Designing a minibinder against a DUF1349 domain-containing protein

How does a small protein hold on to a surface made of strands and loops? The site in question, on a DUF1349 domain-containing protein, mixes aromatic and aliphatic side chains with charged groups, glycines and the start of the chain. Covering nonpolar atoms is generally rewarded, but any polar group that loses its water needs a new partner, and a binder has to settle both accounts with a single shape.

The target sequence was: MIKATDFYWINEPQNWSREGGALSVTTDEKTDFWNKTWYGFERFSGHFFGIDVTGDFTFQVKVRAGFSALYDQAGVMFLADQNHWLKAGVELNDGAPAIGSVLTINHSDWATGIFPDGVEAFSMRLTRKGENLRLQYSTDGKNWPLLRLAHFPTFKKYAVGVMCCTPERGGLSVQFEDLWLTAAIDKDLHDLS

The starting design, a 63-residue minibinder, was: SSELINAIVELAEEKGFDYPIFLDDDGKLAVEVEAESEEEIEEAFGDLEDYDEIKALIRFKKR

This is the structural model for those sequences.
Amino acid sequence: MIKATDFYWINEPQNWSREGGALSVTTDEKTDFWNKTWYGFERFSGHFFGIDVTGDFTFQVKVRAGFSALYDQAGVMFLADQNHWLKAGVELNDGAPAIGSVLTINHSDWATGIFPDGVEAFSMRLTRKGENLRLQYSTDGKNWPLLRLAHFPTFKKYAVGVMCCTPERGGLSVQFEDLWLTAAIDKDLHDLS
Amino acid sequence: SSELINAIVELAEEKGFDYPIFLDDDGKLAVEVEAESEEEIEEAFGDLEDYDEIKALIRFKKR
């Protein structure tokens, strides 16, 4: 059963607005979420707009952003605390968009994949079912490829929502539309609808 | 309020409705309830103490 609170910011950006159920954000300078792996640093300065939840759920959103600099990123985030979280979305790597995720259980675990050029908007879908997180994305609203399936330890409370970061600059414009929080989708793992 | 939203979700789950929570045009939490008619919603939720406030937080979607 979903038990929700009101939406709130972690690391509220200086410039944002809500209009017609859409959230518009301009990222602050040098914002990021990362724990140690490879680089040695810990950063928890990225922008998160989300809602507290308990139990199982599906969260879904549509994202538009003008990715232009290394590591520009926008998507979804699920977190229990500073050391236990999952972020996922599109991130610009070496001049090309990539679809990826970072699972952090004290240390960050980064996985990346190819994402098509010229996509104006994409959707993210995150489902918690017990100690399992299922991440999917879509560019057409009809096919929802599996991006990641991960174990995530049980906590008393979680937050789920949207995130965006610009680790190497500021001023990325991001729009989040159709923020939906529902009961966990009851579809077979390979049912990609 | 979040208390009313959670009451709607709890009853919707008990009664077997889908109940996505979303942000409405004013940026406030609301619940979409998919049902055959608005009468079905009234029958399900109409006995709640705060029904007038609860009804304002529900967006009907015809199944």

This starting design had no reliably predicted position on the target. A script chose the mutations, and each trial was built on the best design so far and compared with it. All the structures and outcomes here came from computer models, and none was checked at the bench.

Trial 1. We began with S2F, in the binder's first helix, where Ser2 had no contacts that could be trusted. The variant scored about level with the start and was not kept. It still had no settled position on the target, so an aromatic ring here was apparently not enough to anchor it.

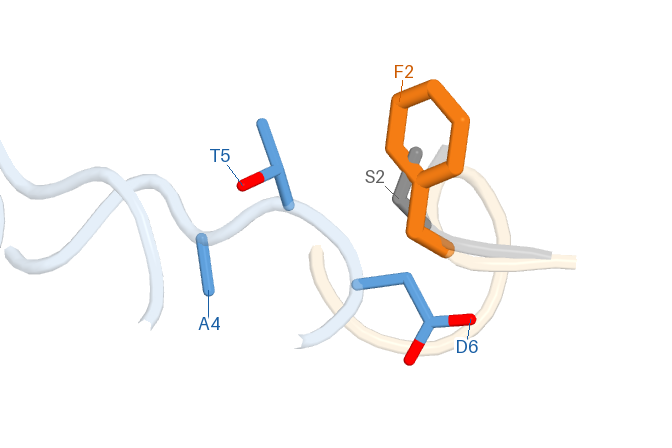
S2F is shown near target Ala4, Thr5 and Asp6, with the old side chain gray, the new one orange and target residues blue, as in all the close-ups. The close-ups each come from a single predicted structure, whose polar contacts are dashed; only those that persist from model to model count as bonds in the text.

Trial 2. Y19W changed the binder's first strand, where Tyr19 likewise had no dependable contacts. The mutation was predicted to improve binding and was carried forward. The binder now had a credible position, with Trp19 resting against target Ile2, Thr182 and Ala183. The larger indole ring probably offered enough nonpolar surface to span these residues, which come from opposite ends of the target sequence.

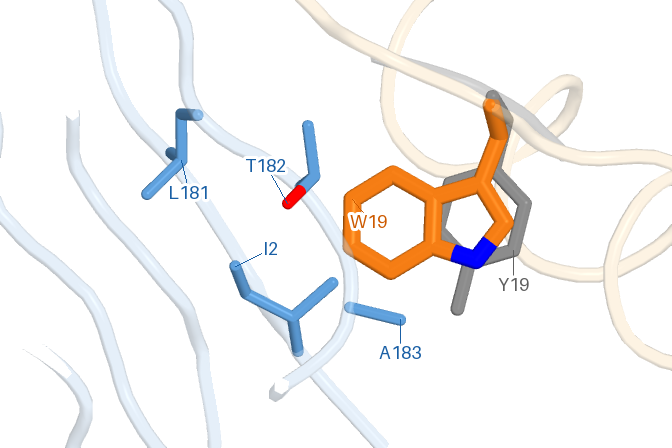
Y19W is shown with target Ile2, Leu181, Thr182 and Ala183.

Trial 3. Further along that strand, F22A trimmed a binder phenylalanine that lay against target Trp180. This scored below the best design so far, and Phe22 stayed. With alanine, the model could no longer place the binder with confidence. A methyl group covers little of a tryptophan, which suggested that the contact between the two rings helped hold the complex together.

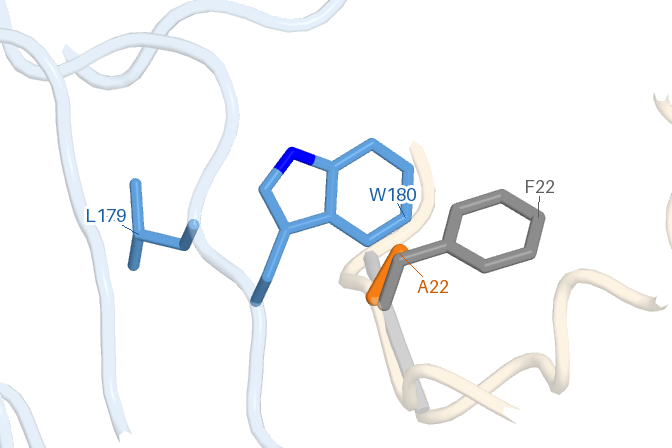
F22A is shown with target Leu179 and Trp180.

Trial 4. G27E put an acid at the start of the binder's second strand, where Gly27 only grazed target Arg18. Binding was predicted to be greatly impaired, and the mutation was dropped. A salt bridge might have looked possible, but the variant had no reliable placement at all. Glycine tolerates tight spaces and backbone angles that other residues resist, and the chain may have needed that freedom as it left the loop.

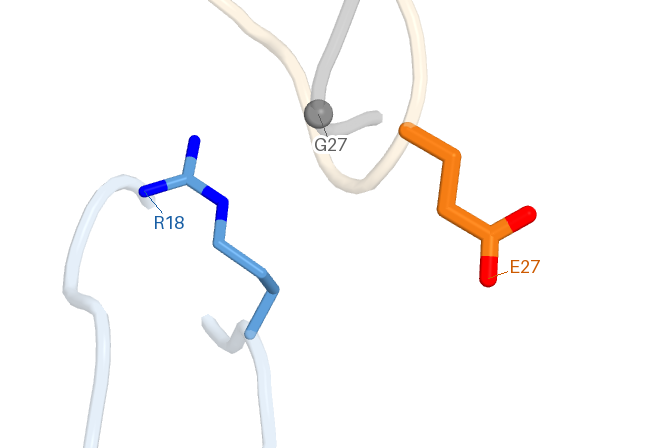
G27E is shown with target Arg18, the variant laid onto the earlier design's pose.

Trial 5. In that loop, D25E added one methylene to binder Asp25, which sat against target Gly20. The variant scored higher and became the best design so far. Glu25 made a backbone-to-backbone hydrogen bond with Gly20, and binder Pro20 gained a contact with target Thr182. Since the charge was unchanged and the new bond used main-chain atoms, the likely benefit was a loop that lined up better with the target.

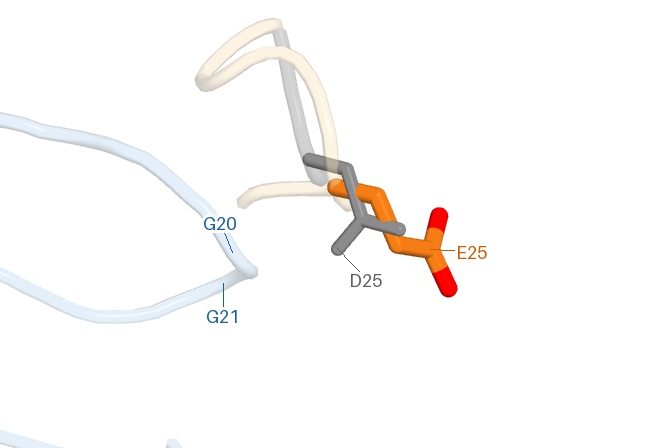
D25E is shown with target Gly20 and Gly21.

Trial 6. P20A/E32Q altered both binder strands at once. Pro20 had touched target Trp180 and Thr182, while Glu32 had touched Trp180. The pair scored far above the best design so far, and both mutations were kept. Ala20 and Gln32 each still met Trp180, and position 20 actually lost its Thr182 contact, so extra contacts did not explain the gain. Replacing proline restores a backbone NH and may have made the strand more regular, while glutamine removed a charge beside an aromatic ring. Either could have helped, and this trial could not separate them.

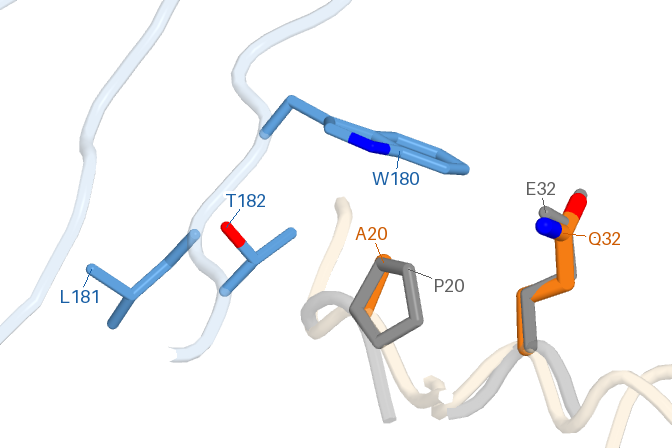
P20A/E32Q is shown with target Trp180, Leu181 and Thr182.

Trial 7. L29K introduced a positive charge into the binder's second strand, where Leu29 nestled against target Asp6, Phe7 and Ile51. It scored far lower, and leucine was retained. Yet Lys29 formed a salt bridge with Asp6 and a hydrogen bond to the backbone of target Thr5, and binder Ser2 gained hydrogen bonds to Asp6. Lys29 still touched Asp6 and Phe7 but no longer Ile51. One reading is that the new polar bonds could not repay the cost of placing a charge in partly nonpolar surroundings.

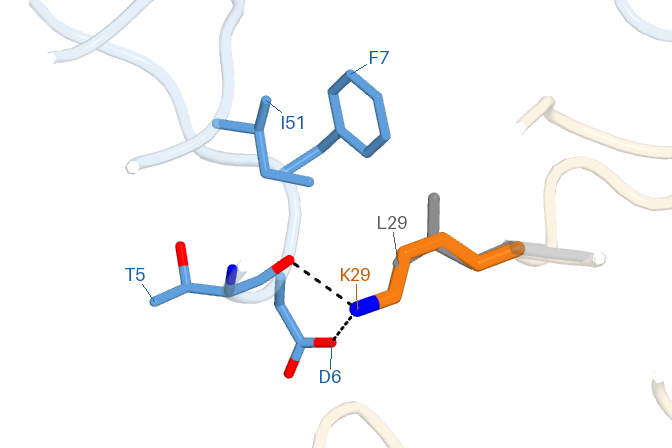
L29K is shown with target Thr5, Asp6, Phe7 and Ile51.

Trial 8. Next door, K28E reversed the charge of binder Lys28, which brushed target Arg18. Predicted binding was essentially unchanged, and the mutation was not adopted. Glu28 found no lasting partner on the target, so this side chain probably faced mostly water, where the sign of its charge mattered little.

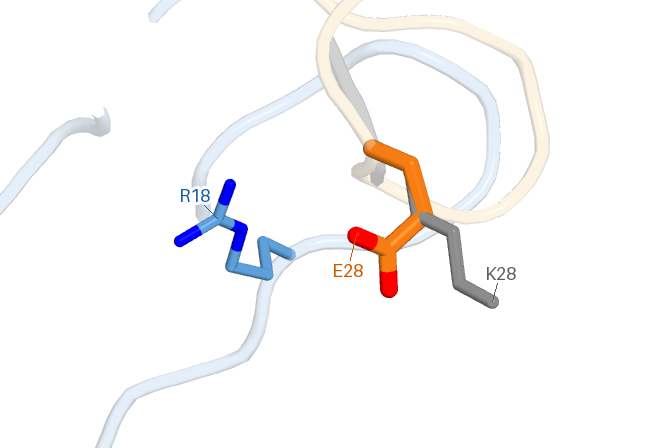
K28E is shown with target Arg18.

Trial 9. S1D/F45V changed the binder's first residue and a residue in its second helix, neither of which was in regular contact with the target. The score stayed about the same, and the pair was set aside. Asp1 and Val45 also remained clear of the target, consistent with both positions lying outside the interface.

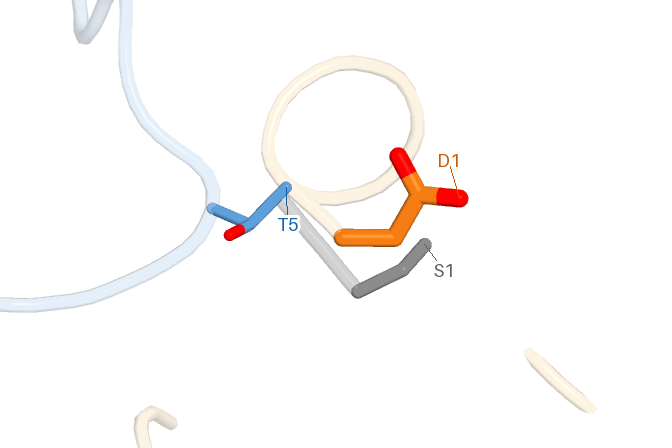
S1D is shown with target Thr5.

Trial 10. D26E lengthened binder Asp26, a loop residue in marginal contact with target Arg18. It made no appreciable difference to the prediction, so Asp26 remained. Glu26 had no persistent contact with the target. The same substitution had helped one position earlier, but here it seemed only to extend an acid into solvent.

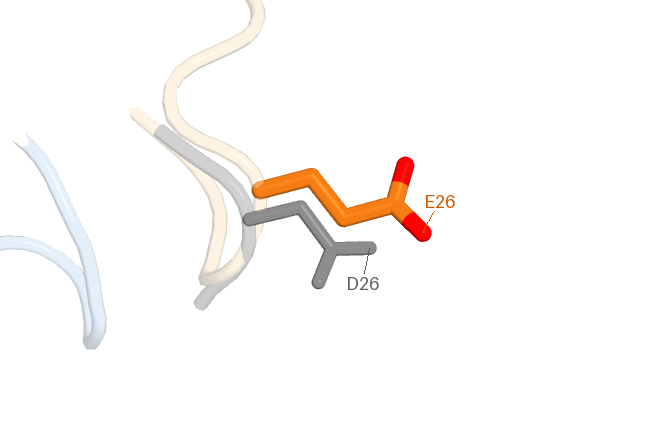
D26E is shown alone, as no target residue is close enough to be drawn.

Trial 11. N6I/L29W combined two hydrophobic substitutions. Binder Asn6, in the first helix, lay against target Lys3 and Ala4 and hydrogen-bonded to the Ala4 backbone, while Leu29 touched target Asp6, Phe7 and Ile51. Together the mutations were predicted to impair binding severely, and both were discarded. Ile6 kept only a packing contact with Ala4. Trp29 met target Phe7, Phe49 and Leu179, and binder Leu23 shifted from target Phe7 to Arg18. The lost hydrogen bond, a bulky ring disturbing its neighbours, or both could have been responsible.

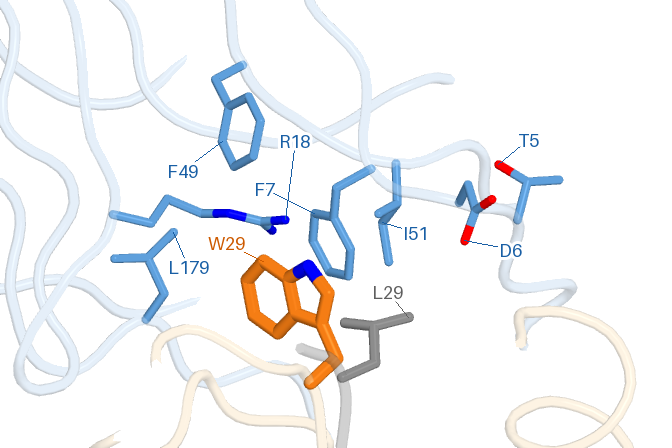
L29W is shown with target Thr5, Asp6, Phe7, Arg18, Phe49, Ile51 and Leu179.

Trial 12. I21F enlarged a residue in the binder's first strand, where Ile21 both packed against target Leu181 and shared a backbone hydrogen bond with it. The variant fell far below the best design so far and was rejected. Phe21 preserved both interactions, although binder Leu29 lost touch with target Asp6. The contacts explained little of so large a drop; perhaps the ring fitted poorly where a compact, branched side chain had suited the strand.

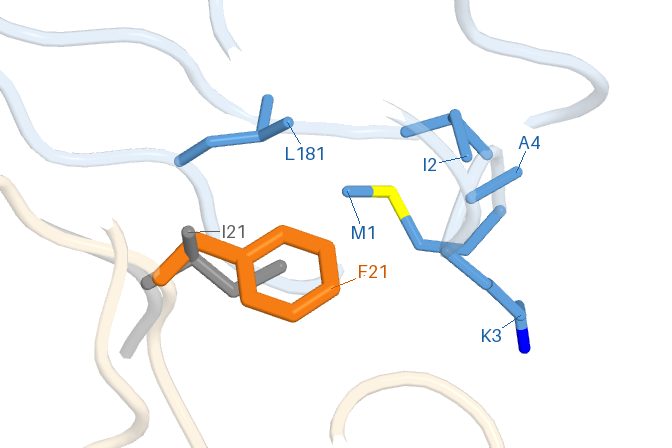
I21F is shown with target Met1, Ile2, Lys3, Ala4 and Leu181.

Trial 13. E10S shortened binder Glu10, which leaned on target Met1 from the first helix. The two designs scored alike, and glutamate stayed. Ser10 scarcely reached Met1, suggesting that this contact contributed little.

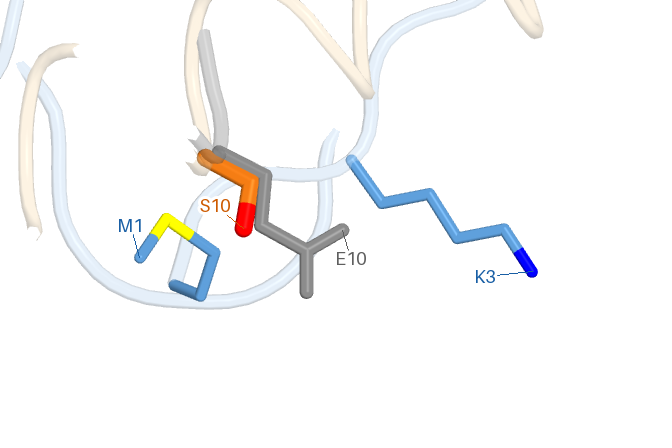
E10S is shown with target Met1 and Lys3.

Trial 14. S2E returned to binder Ser2, which by now rested on target Thr5. The mutation was predicted to impair binding and was not kept. Glu2 touched target Ala4 as well as Thr5, but binder Asn6 lost its packing against Ala4. The longer side chain may have unsettled the helix, and an acid near target Asp6 may also have been unfavorable.

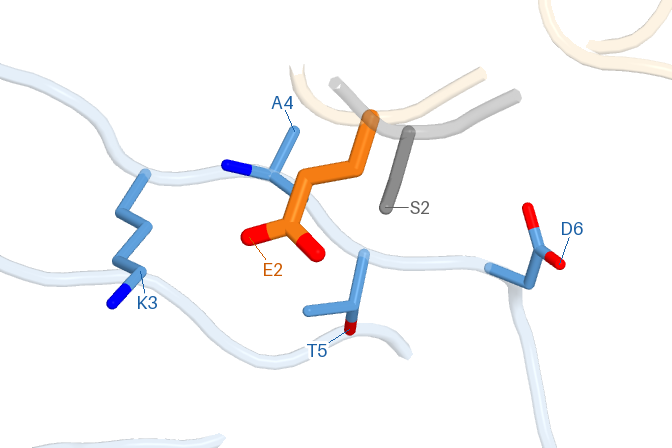
S2E is shown with target Lys3, Ala4, Thr5 and Asp6.

Trial 15. S2Q/V9R/E13H changed three residues along the binder's first helix. Ser2 had contacted target Thr5, Val9 had lightly touched target Met1 and Ile2, and Glu13 had lain against Met1. This combination scored far below the best design so far and was abandoned. Gln2 met target Thr5 and Asp6, Arg9 grazed target Met1 and Lys3, and His13 left Met1 for a faint contact with target Ala183. Arginine near Lys3 could have been repelled, but no single mutation could be blamed.

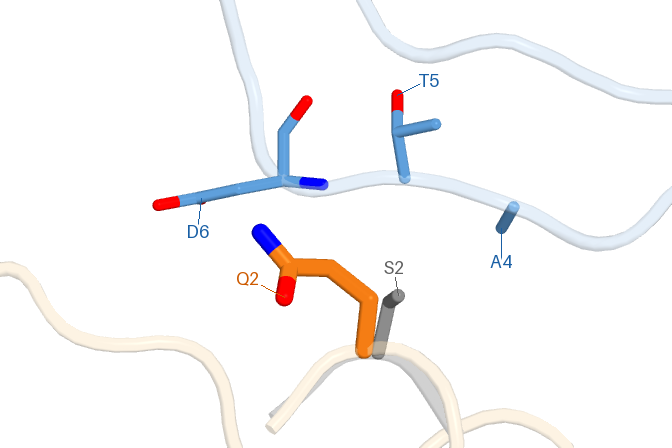
S2Q is shown with target Ala4, Thr5 and Asp6.

Trial 16. K28E/L29Q/E53K changed binder Lys28, just within reach of target Arg18; Leu29, against target Asp6, Phe7 and Ile51; and Glu53, in the third helix and out of steady contact. The set was predicted to improve binding, and all three mutations were kept. Glu28 barely met Arg18, and Lys53 stayed off the target. Gln29 hydrogen-bonded to the backbone of target Thr5 and still touched Phe7, though no longer Asp6 or Ile51. Lysine had also bonded to that backbone in trial 7, so glutamine may have supplied the bond without the cost of a charge. K28E alone had been neutral, but L29Q and E53K were never tried separately, and the credit belonged to the set.

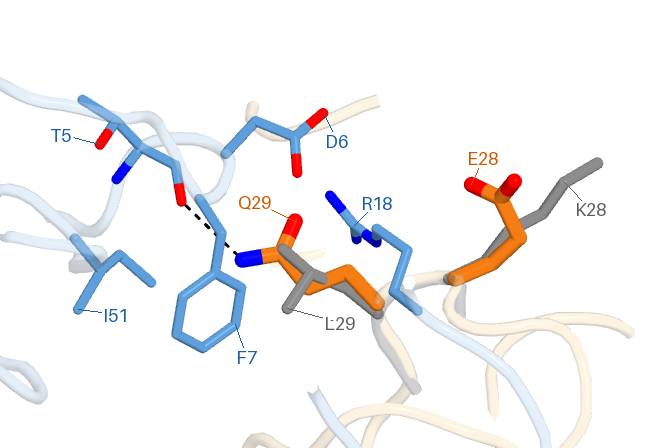
L29Q and K28E are shown with target Thr5, Asp6, Phe7, Arg18 and Ile51.

That variant was the best overall. It carried Y19W/P20A/D25E/K28E/L29Q/E32Q/E53K, scored far above the start and had a confidently predicted interface.

Its sequence was: SSELINAIVELAEEKGFDWAIFLDEDGEQAVQVEAESEEEIEEAFGDLEDYDKIKALIRFKKR

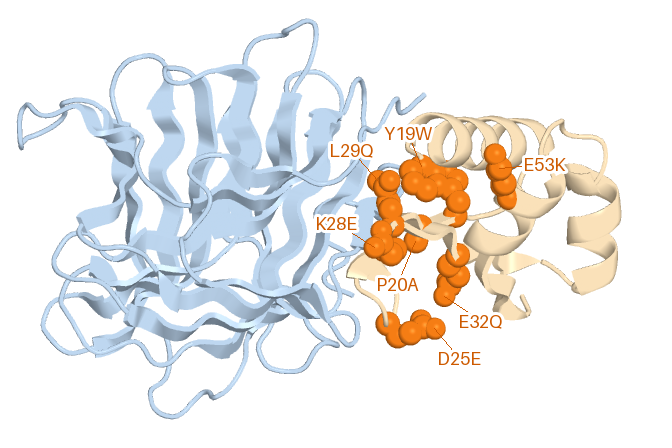
The whole final complex is shown with the target pale blue, the binder pale orange and the side chains that differ from the start as orange spheres.

So what does this target want from a binder? The predictions favored a strand and loop that pair with the target's backbone, through binder Ile21 to target Leu181, binder Asp24 to target Gly21, and binder Glu25 to target Gly20. Around these bonds they favored fitted nonpolar side chains: tryptophan at binder position 19 against target Ile2 and Leu181 to Ala183, isoleucine at 21, and phenylalanine at 22 on target Trp180, which binder Ala20 and Gln32 also covered.

At the other end of the site, the preferred design had binder Leu23 and a neutral, medium-sized residue at 29 against target Phe7, with binder Gly27 bonding through its backbone to target Arg18. Its first helix kept a small Ser2 and a hydrogen-bonding Asn6 beside the target's opening residues. Binder positions 1, 10, 26, 28 and 45 appeared tolerant of the changes tried. The predictions argued against shrinking binder Phe22, enlarging Ile21, or putting glutamate at 2 or 27 or lysine at 29, even where a salt bridge seemed to be on offer.